Reshaping a Helical Minibinder Against a Rieske Protein

The starting design was an 86-residue minibinder that laid two helices against a surface, made mostly of loops, on the Rieske (2Fe-2S) protein of a Gemmatimonadota bacterium. Every structure and every verdict on binding came from computation, not measurement.

Target sequence: MVMNRRDFVRSLPVLPTGLLLGASALSVSACAGTPYLSPRGSGNQLVVSAANVPEAGVLLQRPGMEHPVFVRATEEGAYTALLVRCTHQGCQPDPVGDRFVCPCHGSEFDMEGAVLRGPAERPLPRYGVARAGEDLVVTLQEMNDE

Starting design: WRRRRQQRRRQRQRRDRQRRRRIMRHLLRRLQNNVRLLQNYIQDHQEQQQSGHPPSAQQQREFRRLVRDNLRIIEKVIRKLREVLQ

The two are predicted to dock like this:
């Protein structure tokens, strides 16, 4: 069977492009961006396989969410989930190295959401994370441990 | 003194331009991401409608709600972009 140009293009661009675009956004060599994943779940719950949460964390966002939720494993084997919305004026901080840096006025937060640099004065909102088998379930209800 | 004052003014203007560029890039990324999320969601819904397991009435109501919510987010980001351009 002779592989024609159409078969070659469909096979290579879809598979490597999808993986490379996802891998480029999720690139392990980039030390670069925290990856985005589209979580499962509905209502006030986001569901993701724990296997898809890298050590550096992941950003979960689905349609209708204005800002993503950052999820990362703690050293104790639990998970932290933070709403990535700056508490100063609602801009979206970018993950940069070991912190979040807000492009609007330069607020900075650590990976637990605590304020490192103002003008923000409150930590990033935190959500609960429960383990259900191989899945993590993030409940979009603010916890009271600011 | 005049040179020092003019140098401070130029430095402040440079920092302001850099900040505005950062905010613009950030808002454009958010816009692109929200449009991509909506496009993928609409495509997934259309594929389900054409499948052997079409969406339930509850799923159709949720679909319409999430599309509206995402459009409101897109409008909000566009409004913020207009503010930065002013």
């Amino acid at each position: 069977m002779v592989m024609n140009r159409r078969d070659f293009v469909r096979s290579l661009p879809v598979l490597p492009t999808g993986l490379l675009l996802g891998a480029s956004a999720l690139s392990v060599s980039a030390c670069a961006g925290t990856p985005y994943l589209s979580p499962r779940g509905s209502g006030n719950q986001l569901v993701v396989s724990a296997a898809n949460v890298p050590e550096a964390g992941v950003l979960l966002q689905r349609p209708g969410m204005e800002h993503p939720v950052f999820v990362r494993a703690t050293e104790e084997g639990a998970y932290t989930a933070l709403l990535v919305r700056c508490t100063h004026q609602g801009c979206q901080p970018d993950p940069v190295g070991d912190r979040f840096v807000c492009p609007c006025h330069g607020s900075e937060f650590d990976m637990e959401g605590a304020v490192l640099r103002g003008p923000a004065e409150r930590p990033l909102p935190r959500y609960g994370v429960a383990r259900a088998g191989e899945d993590l379930v993030v409940t979009l209800q603010e916890m009271n441990d600011e | 003194w005049r040179r020092r004052r003019q140098q401070r003014r130029r430095q402040r203007q440079r920092r302001d331009r850099q900040r505005r560029r950062r905010i613009m890039r950030h808002l454009l990324r958010r816009l692109q991401n929200n449009v991509r999320l909506l496009q993928n969601y609409i495509q997934d819904h259309q594929e389900q409608q054409q499948s052997g397991h079409p969406p339930s009435a509850q799923q159709q109501r949720e679909f319409r709600r999430l599309v509206r919510d995402n459009l409101r987010i897109i409008e909000k980001v566009i409004r913020k972009l207009r503010e930065v351009l002013q």

Along the binder's first helix, Ile23 and His26 met target Cys104, Pro103 and Gln92, while Arg29 and Arg30 formed salt bridges with target Asp94 and Glu66, respectively. Binder Asn33, Leu37 and Tyr41 covered target Gln61 and Pro63. From the second helix, Asn70, Ile73 and Lys76 engaged target residues Gly64 to Glu66. Each round made replacements in the current lead, the best design up to that point.

The first round tried H26S. Binder His26 had rested on target Gln92 and Pro103, hydrogen-bonding to the former's backbone. The binder's predicted hold on the target was stronger, and the variant became the current lead. Ser26 kept the proline contact and hydrogen-bonded to target Asp94; a small polar residue may have fitted this spot more easily.

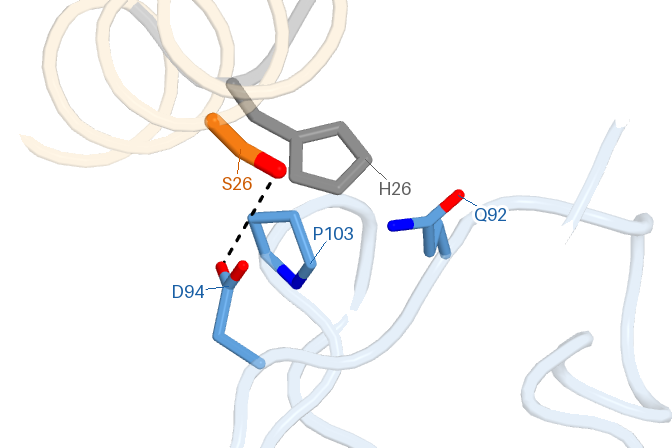
H26S beside target Gln92, Asp94 and Pro103, with the old side chain gray, the new one orange and target residues blue. In every panel, a dashed line is a polar contact in that particular model; a bond that most other predictions lack is treated as absent in the text.

Round two, S26R, replaced that serine where it touched target Asp94 and Pro103. Predicted affinity fell sharply, and the serine stayed. The variant could not be placed reliably on the target, perhaps because arginine was too long for the space.

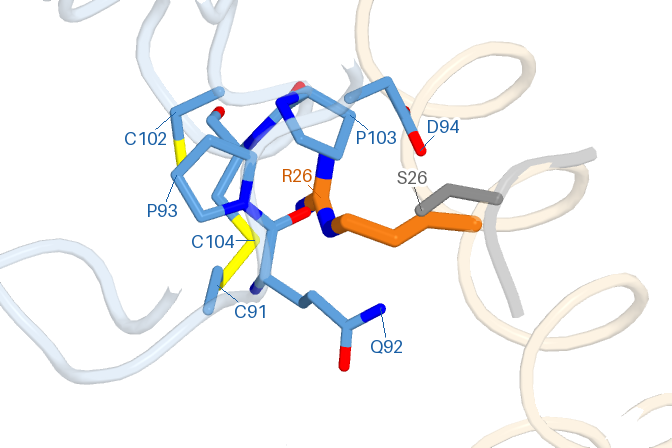
S26R laid onto the earlier pose, near target Gln92, Asp94, Pro103 and Cys104.

Round three combined R29E and Y41I. Binder Arg29 had paired with target Asp94, and Tyr41 had lain against target Pro63. The computed strength of binding shrank greatly, and both were discarded. Ile41 still touched the proline, but Glu29 put a negative charge beside the aspartate, and binder Asn70 lost its contacts with target Pro63 and Gly64. Repulsion was a likely cause, although neither replacement was tested alone.

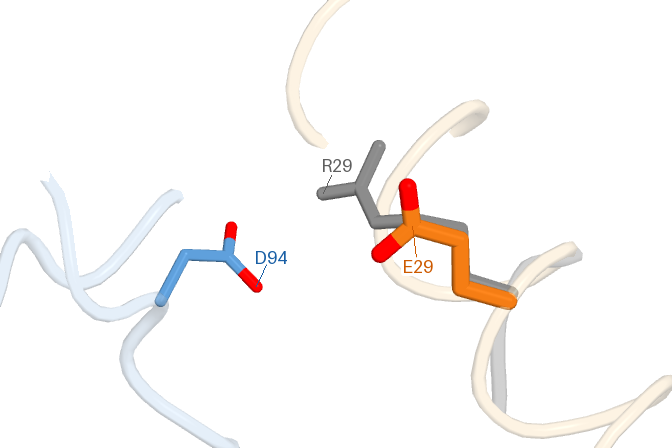
R29E beside target Asp94.

Round four made H53N, at a binder loop residue with no lasting target contact. The replacement was predicted to be neutral for binding and was not kept. Asn53 was equally unengaged, which probably explained the result.

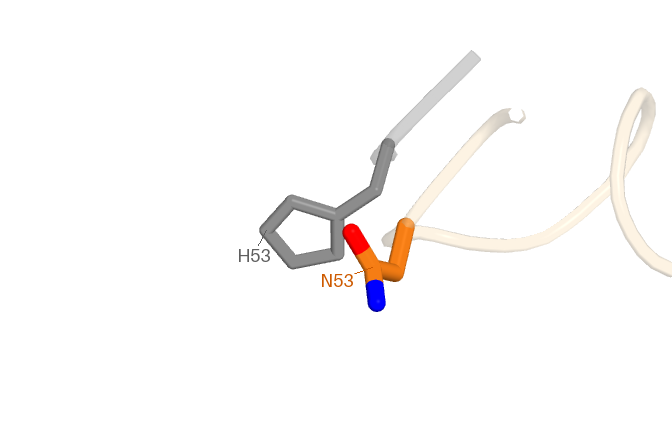
H53N, with no target residue near enough to draw.

Round five paired I23V with N34H. Binder Ile23 had touched target Pro103 and Cys104, while Asn34 had only grazed target Gln61 and Met65. The modelled hold was stronger, and both entered the current lead. Val23 retained the cysteine contact, and His34 lay against target Glu66 and hydrogen-bonded to its backbone. That new attachment plausibly helped, though this round could not separate the replacements.

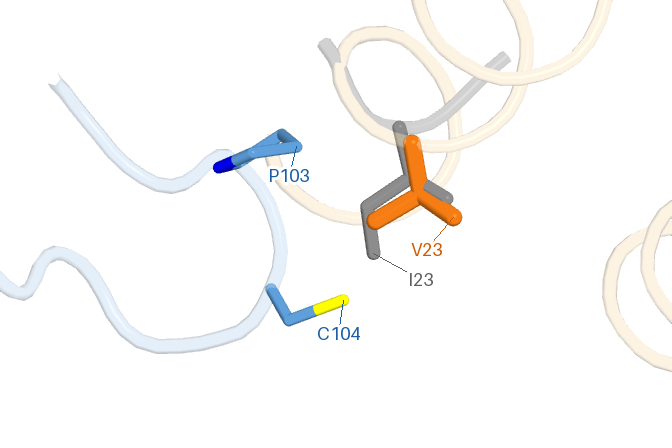
I23V beside target Pro103 and Cys104.

Round six introduced L37K and I73V. Binder Leu37 had covered target Gln61 and Arg62, and Ile73 had spanned target Gly64 to Glu66. Predicted affinity dropped steeply, and the lead stood. No dependable pose emerged. A lysine near target Arg62 could have been repelled, or the shorter valine could have covered too little of the loop.

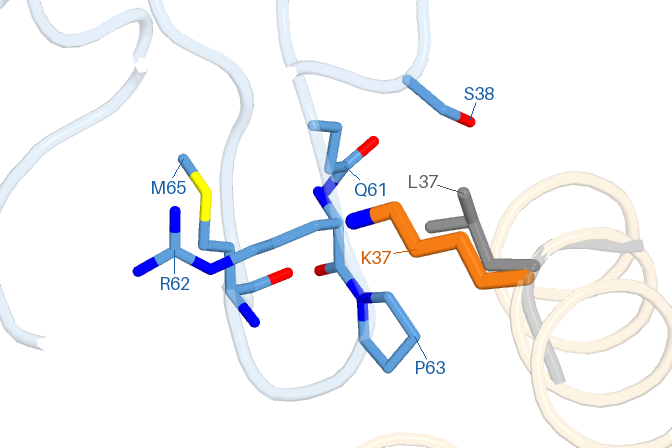
L37K laid onto the earlier pose, near target Gln61, Arg62 and Pro63.

In round seven, R22Y and D69L replaced binder residues that had merely brushed target Pro103 and Gly64, respectively. The computed strength of binding shrank, and neither was kept. Tyr22 leaned on the proline and hydrogen-bonded to target Asp94, and Leu69 met the glycine, but binder Val23 lost target Cys104. That loss, or removing two surface charges, may have outweighed the gains.

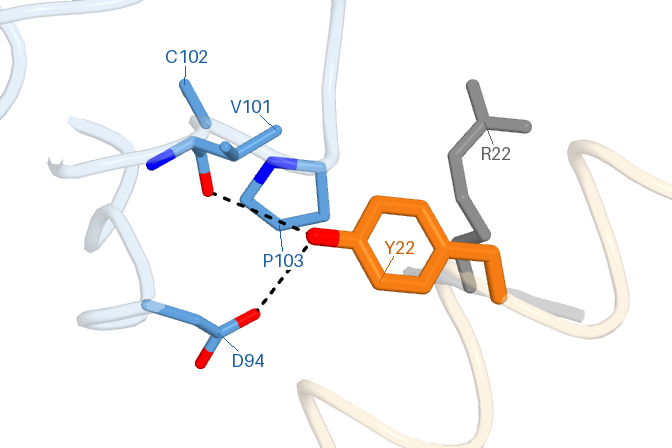
R22Y beside target Asp94, Val101, Cys102 and Pro103.

Round eight tested N33Q and N70L. Binder Asn33 had touched target Tyr36 and hydrogen-bonded to Gln61; binder Asn70 had touched target Pro63 and hydrogen-bonded to the Gly64 backbone. The pair was predicted to be neutral and was set aside. Gln33 preserved both interactions, whereas Leu70 kept only the proline contact, and the pose shifted. The bond from position 70 therefore seemed dispensable in this setting.

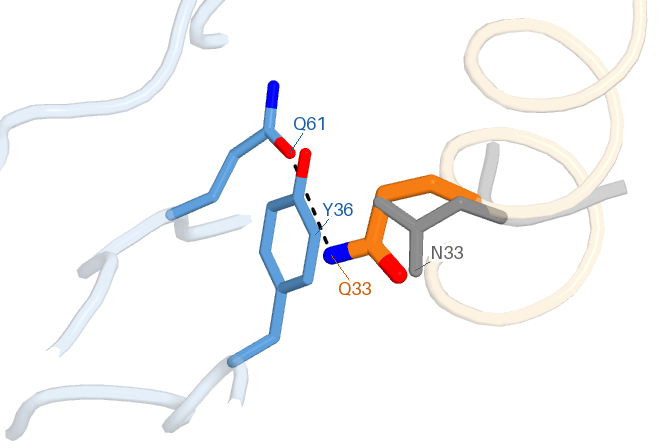
N33Q beside target Tyr36 and Gln61, with the old binder laid onto the new pose.

Round nine brought R36Q and K76R. Binder Arg36 had lacked a stable partner, while Lys76 had lain along target Glu66 in a salt bridge. The predicted hold was essentially unchanged, and the lead was retained. Gln36 stayed free, and Arg76 lost the packing but kept the bridge, suggesting that either positive side chain could serve.

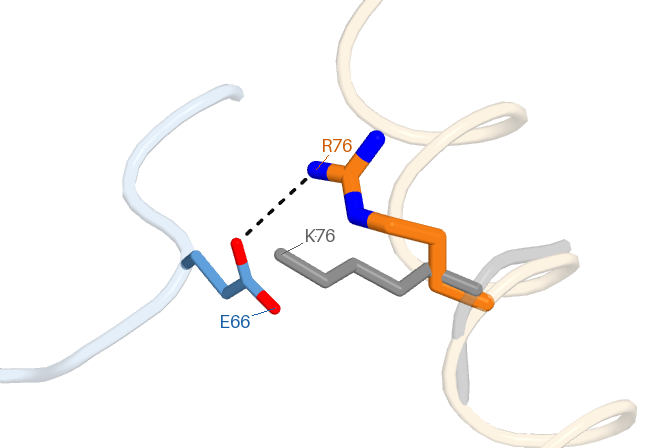
K76R beside target Glu66.

Round ten combined Q7L with R36Q, at two binder positions without persistent target contacts. Predicted affinity stayed level, and neither was adopted. The new side chains found no regular partners either, presumably leaving the interface much as before.

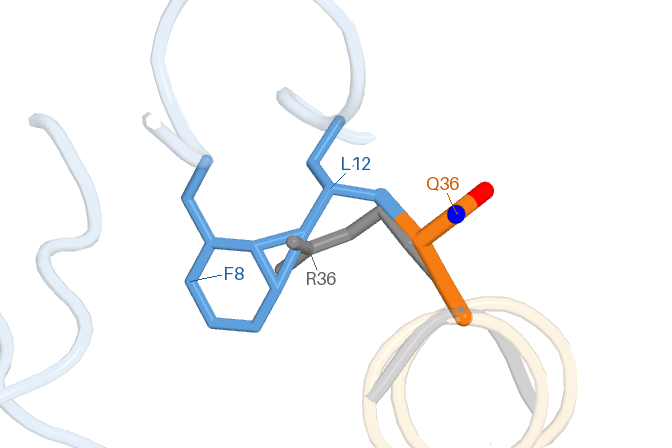
R36Q near target Phe8 and Leu12, with the old binder laid onto the new pose.

Round eleven made D69M and N70H. Binder Asp69 had skimmed target Gly64, while Asn70 had bonded to that glycine's backbone and touched target Pro63. The modelled strength of binding declined, and the pair was dropped. His70 preserved both interactions and Met69 settled against the glycine, so the contacts did not explain the decline.

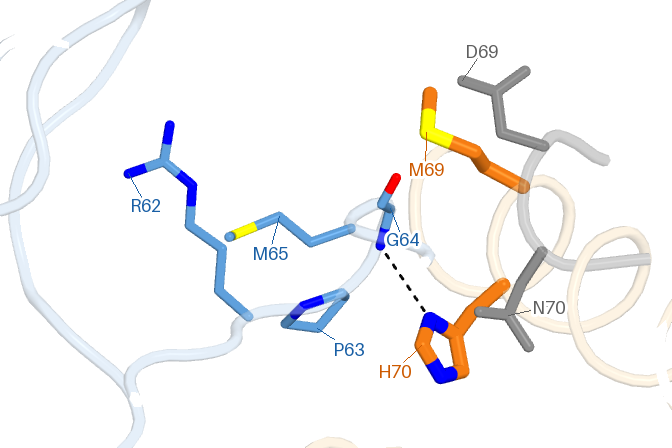
N70H and D69M beside target Arg62, Pro63, Gly64 and Met65.

Round twelve tried R22V and R30K. Binder Arg22 had grazed target Pro103; Arg30 had formed a salt bridge with target Glu66 and both touched and hydrogen-bonded to target Gln92. The pair was predicted to be unfavorable for binding and was rejected. Val22 rested on the proline, and Lys30 kept the glutamine contacts but traded the bridge for a bond to the glutamate's backbone. Binder Ser26 regained a bond to target Asp94, while Val23 lost target Cys104. The missing bridge and cysteine contact were both plausible causes.

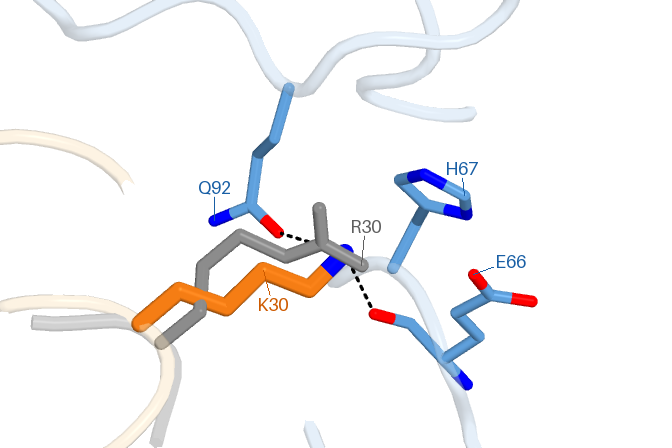
R30K beside target Glu66, His67 and Gln92.

Round thirteen, V23I, restored the original residue where binder Val23 touched target Cys104. The computed hold was about the same, and valine remained. Ile23 kept that contact, and binder Arg19 gained hydrogen bonds to target His105 and the Cys104 backbone. This reversal pointed to N34H as the likely source of the gain in round five.

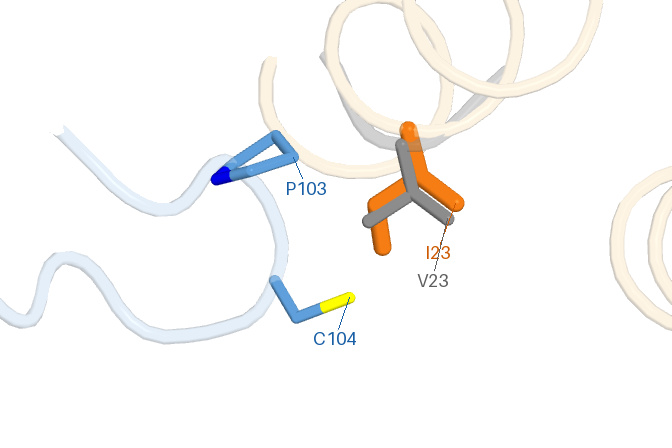
V23I beside target Pro103 and Cys104.

Round fourteen tested R22K, where the binder's arginine had lightly met target Pro103. Predicted affinity was flat, and the lead did not change. Lys22 was just as peripheral, and a new bond from binder Arg19 to the backbone of target Cys104 apparently added little.

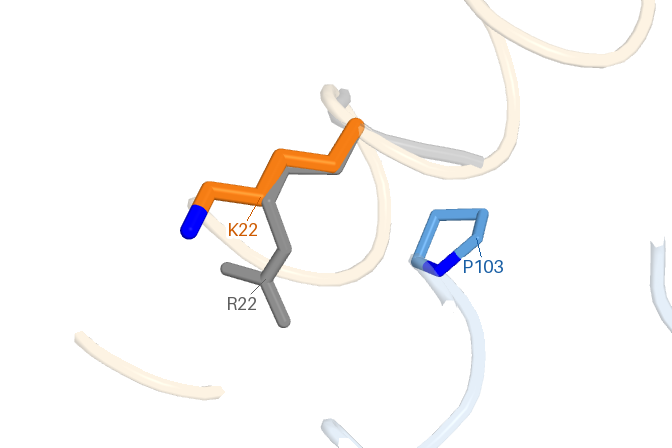
R22K beside target Pro103.

Round fifteen made N70D, replacing the binder asparagine that touched target Pro63 and bonded to the Gly64 backbone. The modelled strength of binding persisted, and the replacement was not carried forward. Asp70, similar in shape, reproduced both contacts, so its charge appeared to be tolerated.

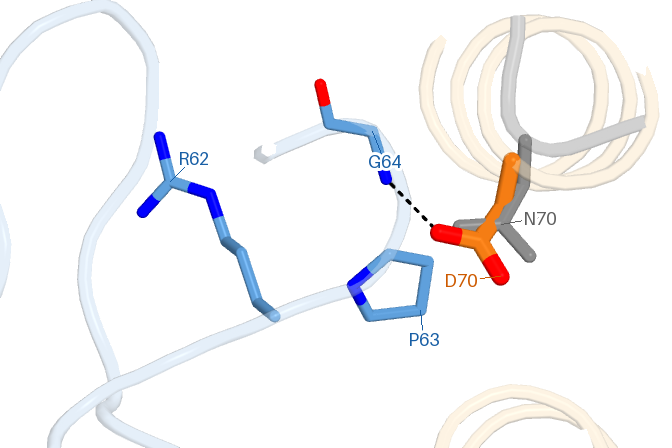
N70D beside target Arg62, Pro63 and Gly64.

Round sixteen joined L37I to N70T. Binder Leu37 had lain on target Gln61 and Arg62, and Asn70 had engaged target Pro63 and Gly64. The pair was predicted to be favorable for binding and entered the current lead. Ile37 extended its contacts to the proline, while Thr70 gave up the proline and kept the bond to the glycine backbone. These beta-branched residues may together have fitted the loop more closely, but their separate contributions were unknown.

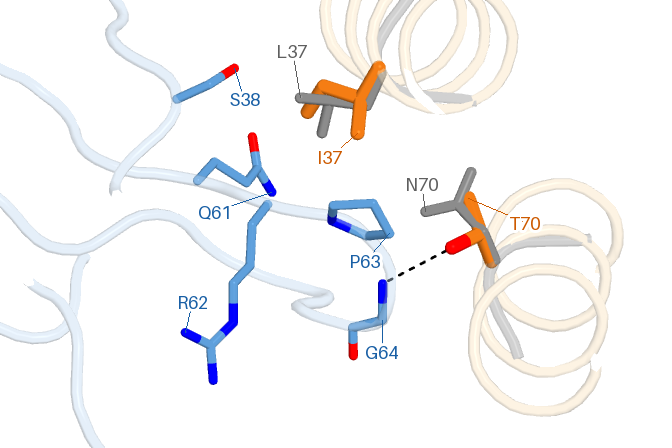
L37I and N70T beside target Gln61, Arg62, Pro63 and Gly64.

Round seventeen introduced H34T and I73K. Binder His34 had touched target Glu66 and bonded to its backbone, and Ile73 had covered target Gly64 and Glu66. The predicted hold was much weaker, and both were discarded. Thr34 made no lasting contact; Lys73 still touched the glutamate and bonded to the backbone of target Met65, but left the glycine. Binder Arg30 and Thr70 lost their hydrogen bonds to target Gln92 and Gly64, and binder Lys76 no longer lay along the glutamate. The pair seemed to have loosened both helices.

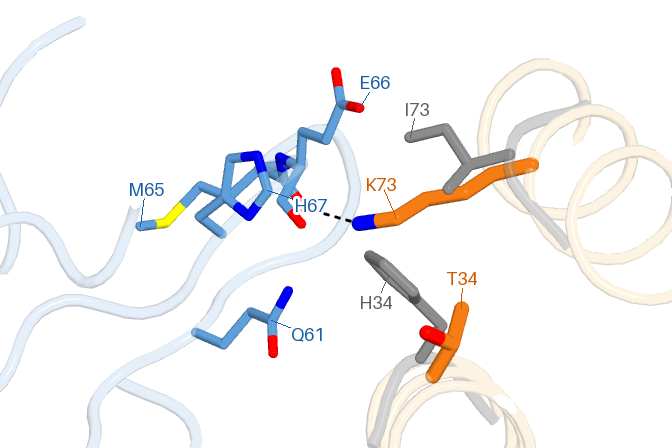
I73K and H34T near target Gln61, Met65, Glu66 and His67, with the old binder laid onto the new pose.

Round eighteen tried V23Y and D69Y. Binder Val23 had rested on target Pro103 and Cys104, and Asp69 had brushed target Gly64. Predicted affinity went down, and the lead stood. Tyr23 kept only the cysteine contact, Tyr69 hardly reached the glycine, and binder Leu66 lost target Pro63. The bulky rings may have hindered close seating.

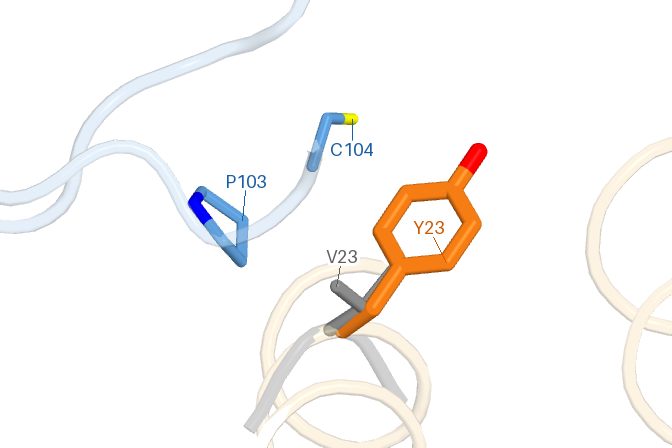
V23Y beside target Pro103 and Cys104, with the old binder laid onto the new pose.

The best design came from round sixteen and carried I23V, H26S, N34H, L37I and N70T. Its interface was modelled with confidence, and it was predicted to bind far better than the starting design.

Final design: WRRRRQQRRRQRQRRDRQRRRRVMRSLLRRLQNHVRILQNYIQDHQEQQQSGHPPSAQQQREFRRLVRDTLRIIEKVIRKLREVLQ

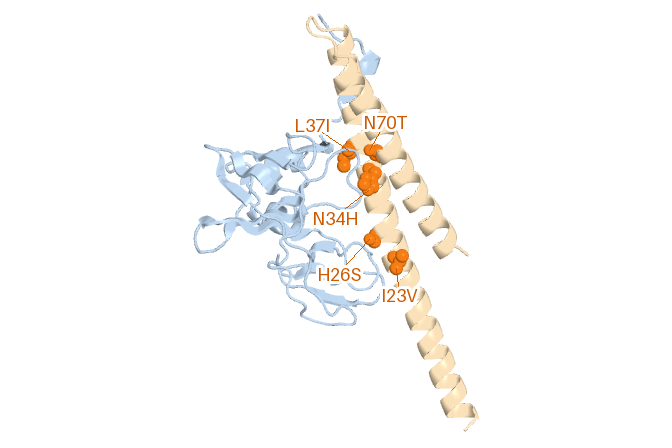
The whole final complex, with the target pale blue, the binder pale orange and side chains that differ from the start as orange spheres.

Taken together, the predictions favored a binder that met the target's acidic residues with positive charge: Arg29 against target Asp94, and Arg30 plus lysine or arginine at 76 against target Glu66. Near target Pro103 and Cys104, they favored valine or isoleucine at binder position 23 and a small serine at 26. Along the target loop from Gln61 to Glu66, they favored hydrophobic cover from binder Ile37, Tyr41 and Ile73, with His34 and Thr70 bonding to the target backbone, although position 70 tolerated several side chains.

The predictions argued against a large residue at binder position 26. From paired replacements only, they also disfavored an acid at 29, lysine at 30, 37 or 73, threonine at 34, tyrosine at 23, and hydrophobic or aromatic residues at the peripheral positions 22 and 69. Replacements outside the interface offered no predicted benefit.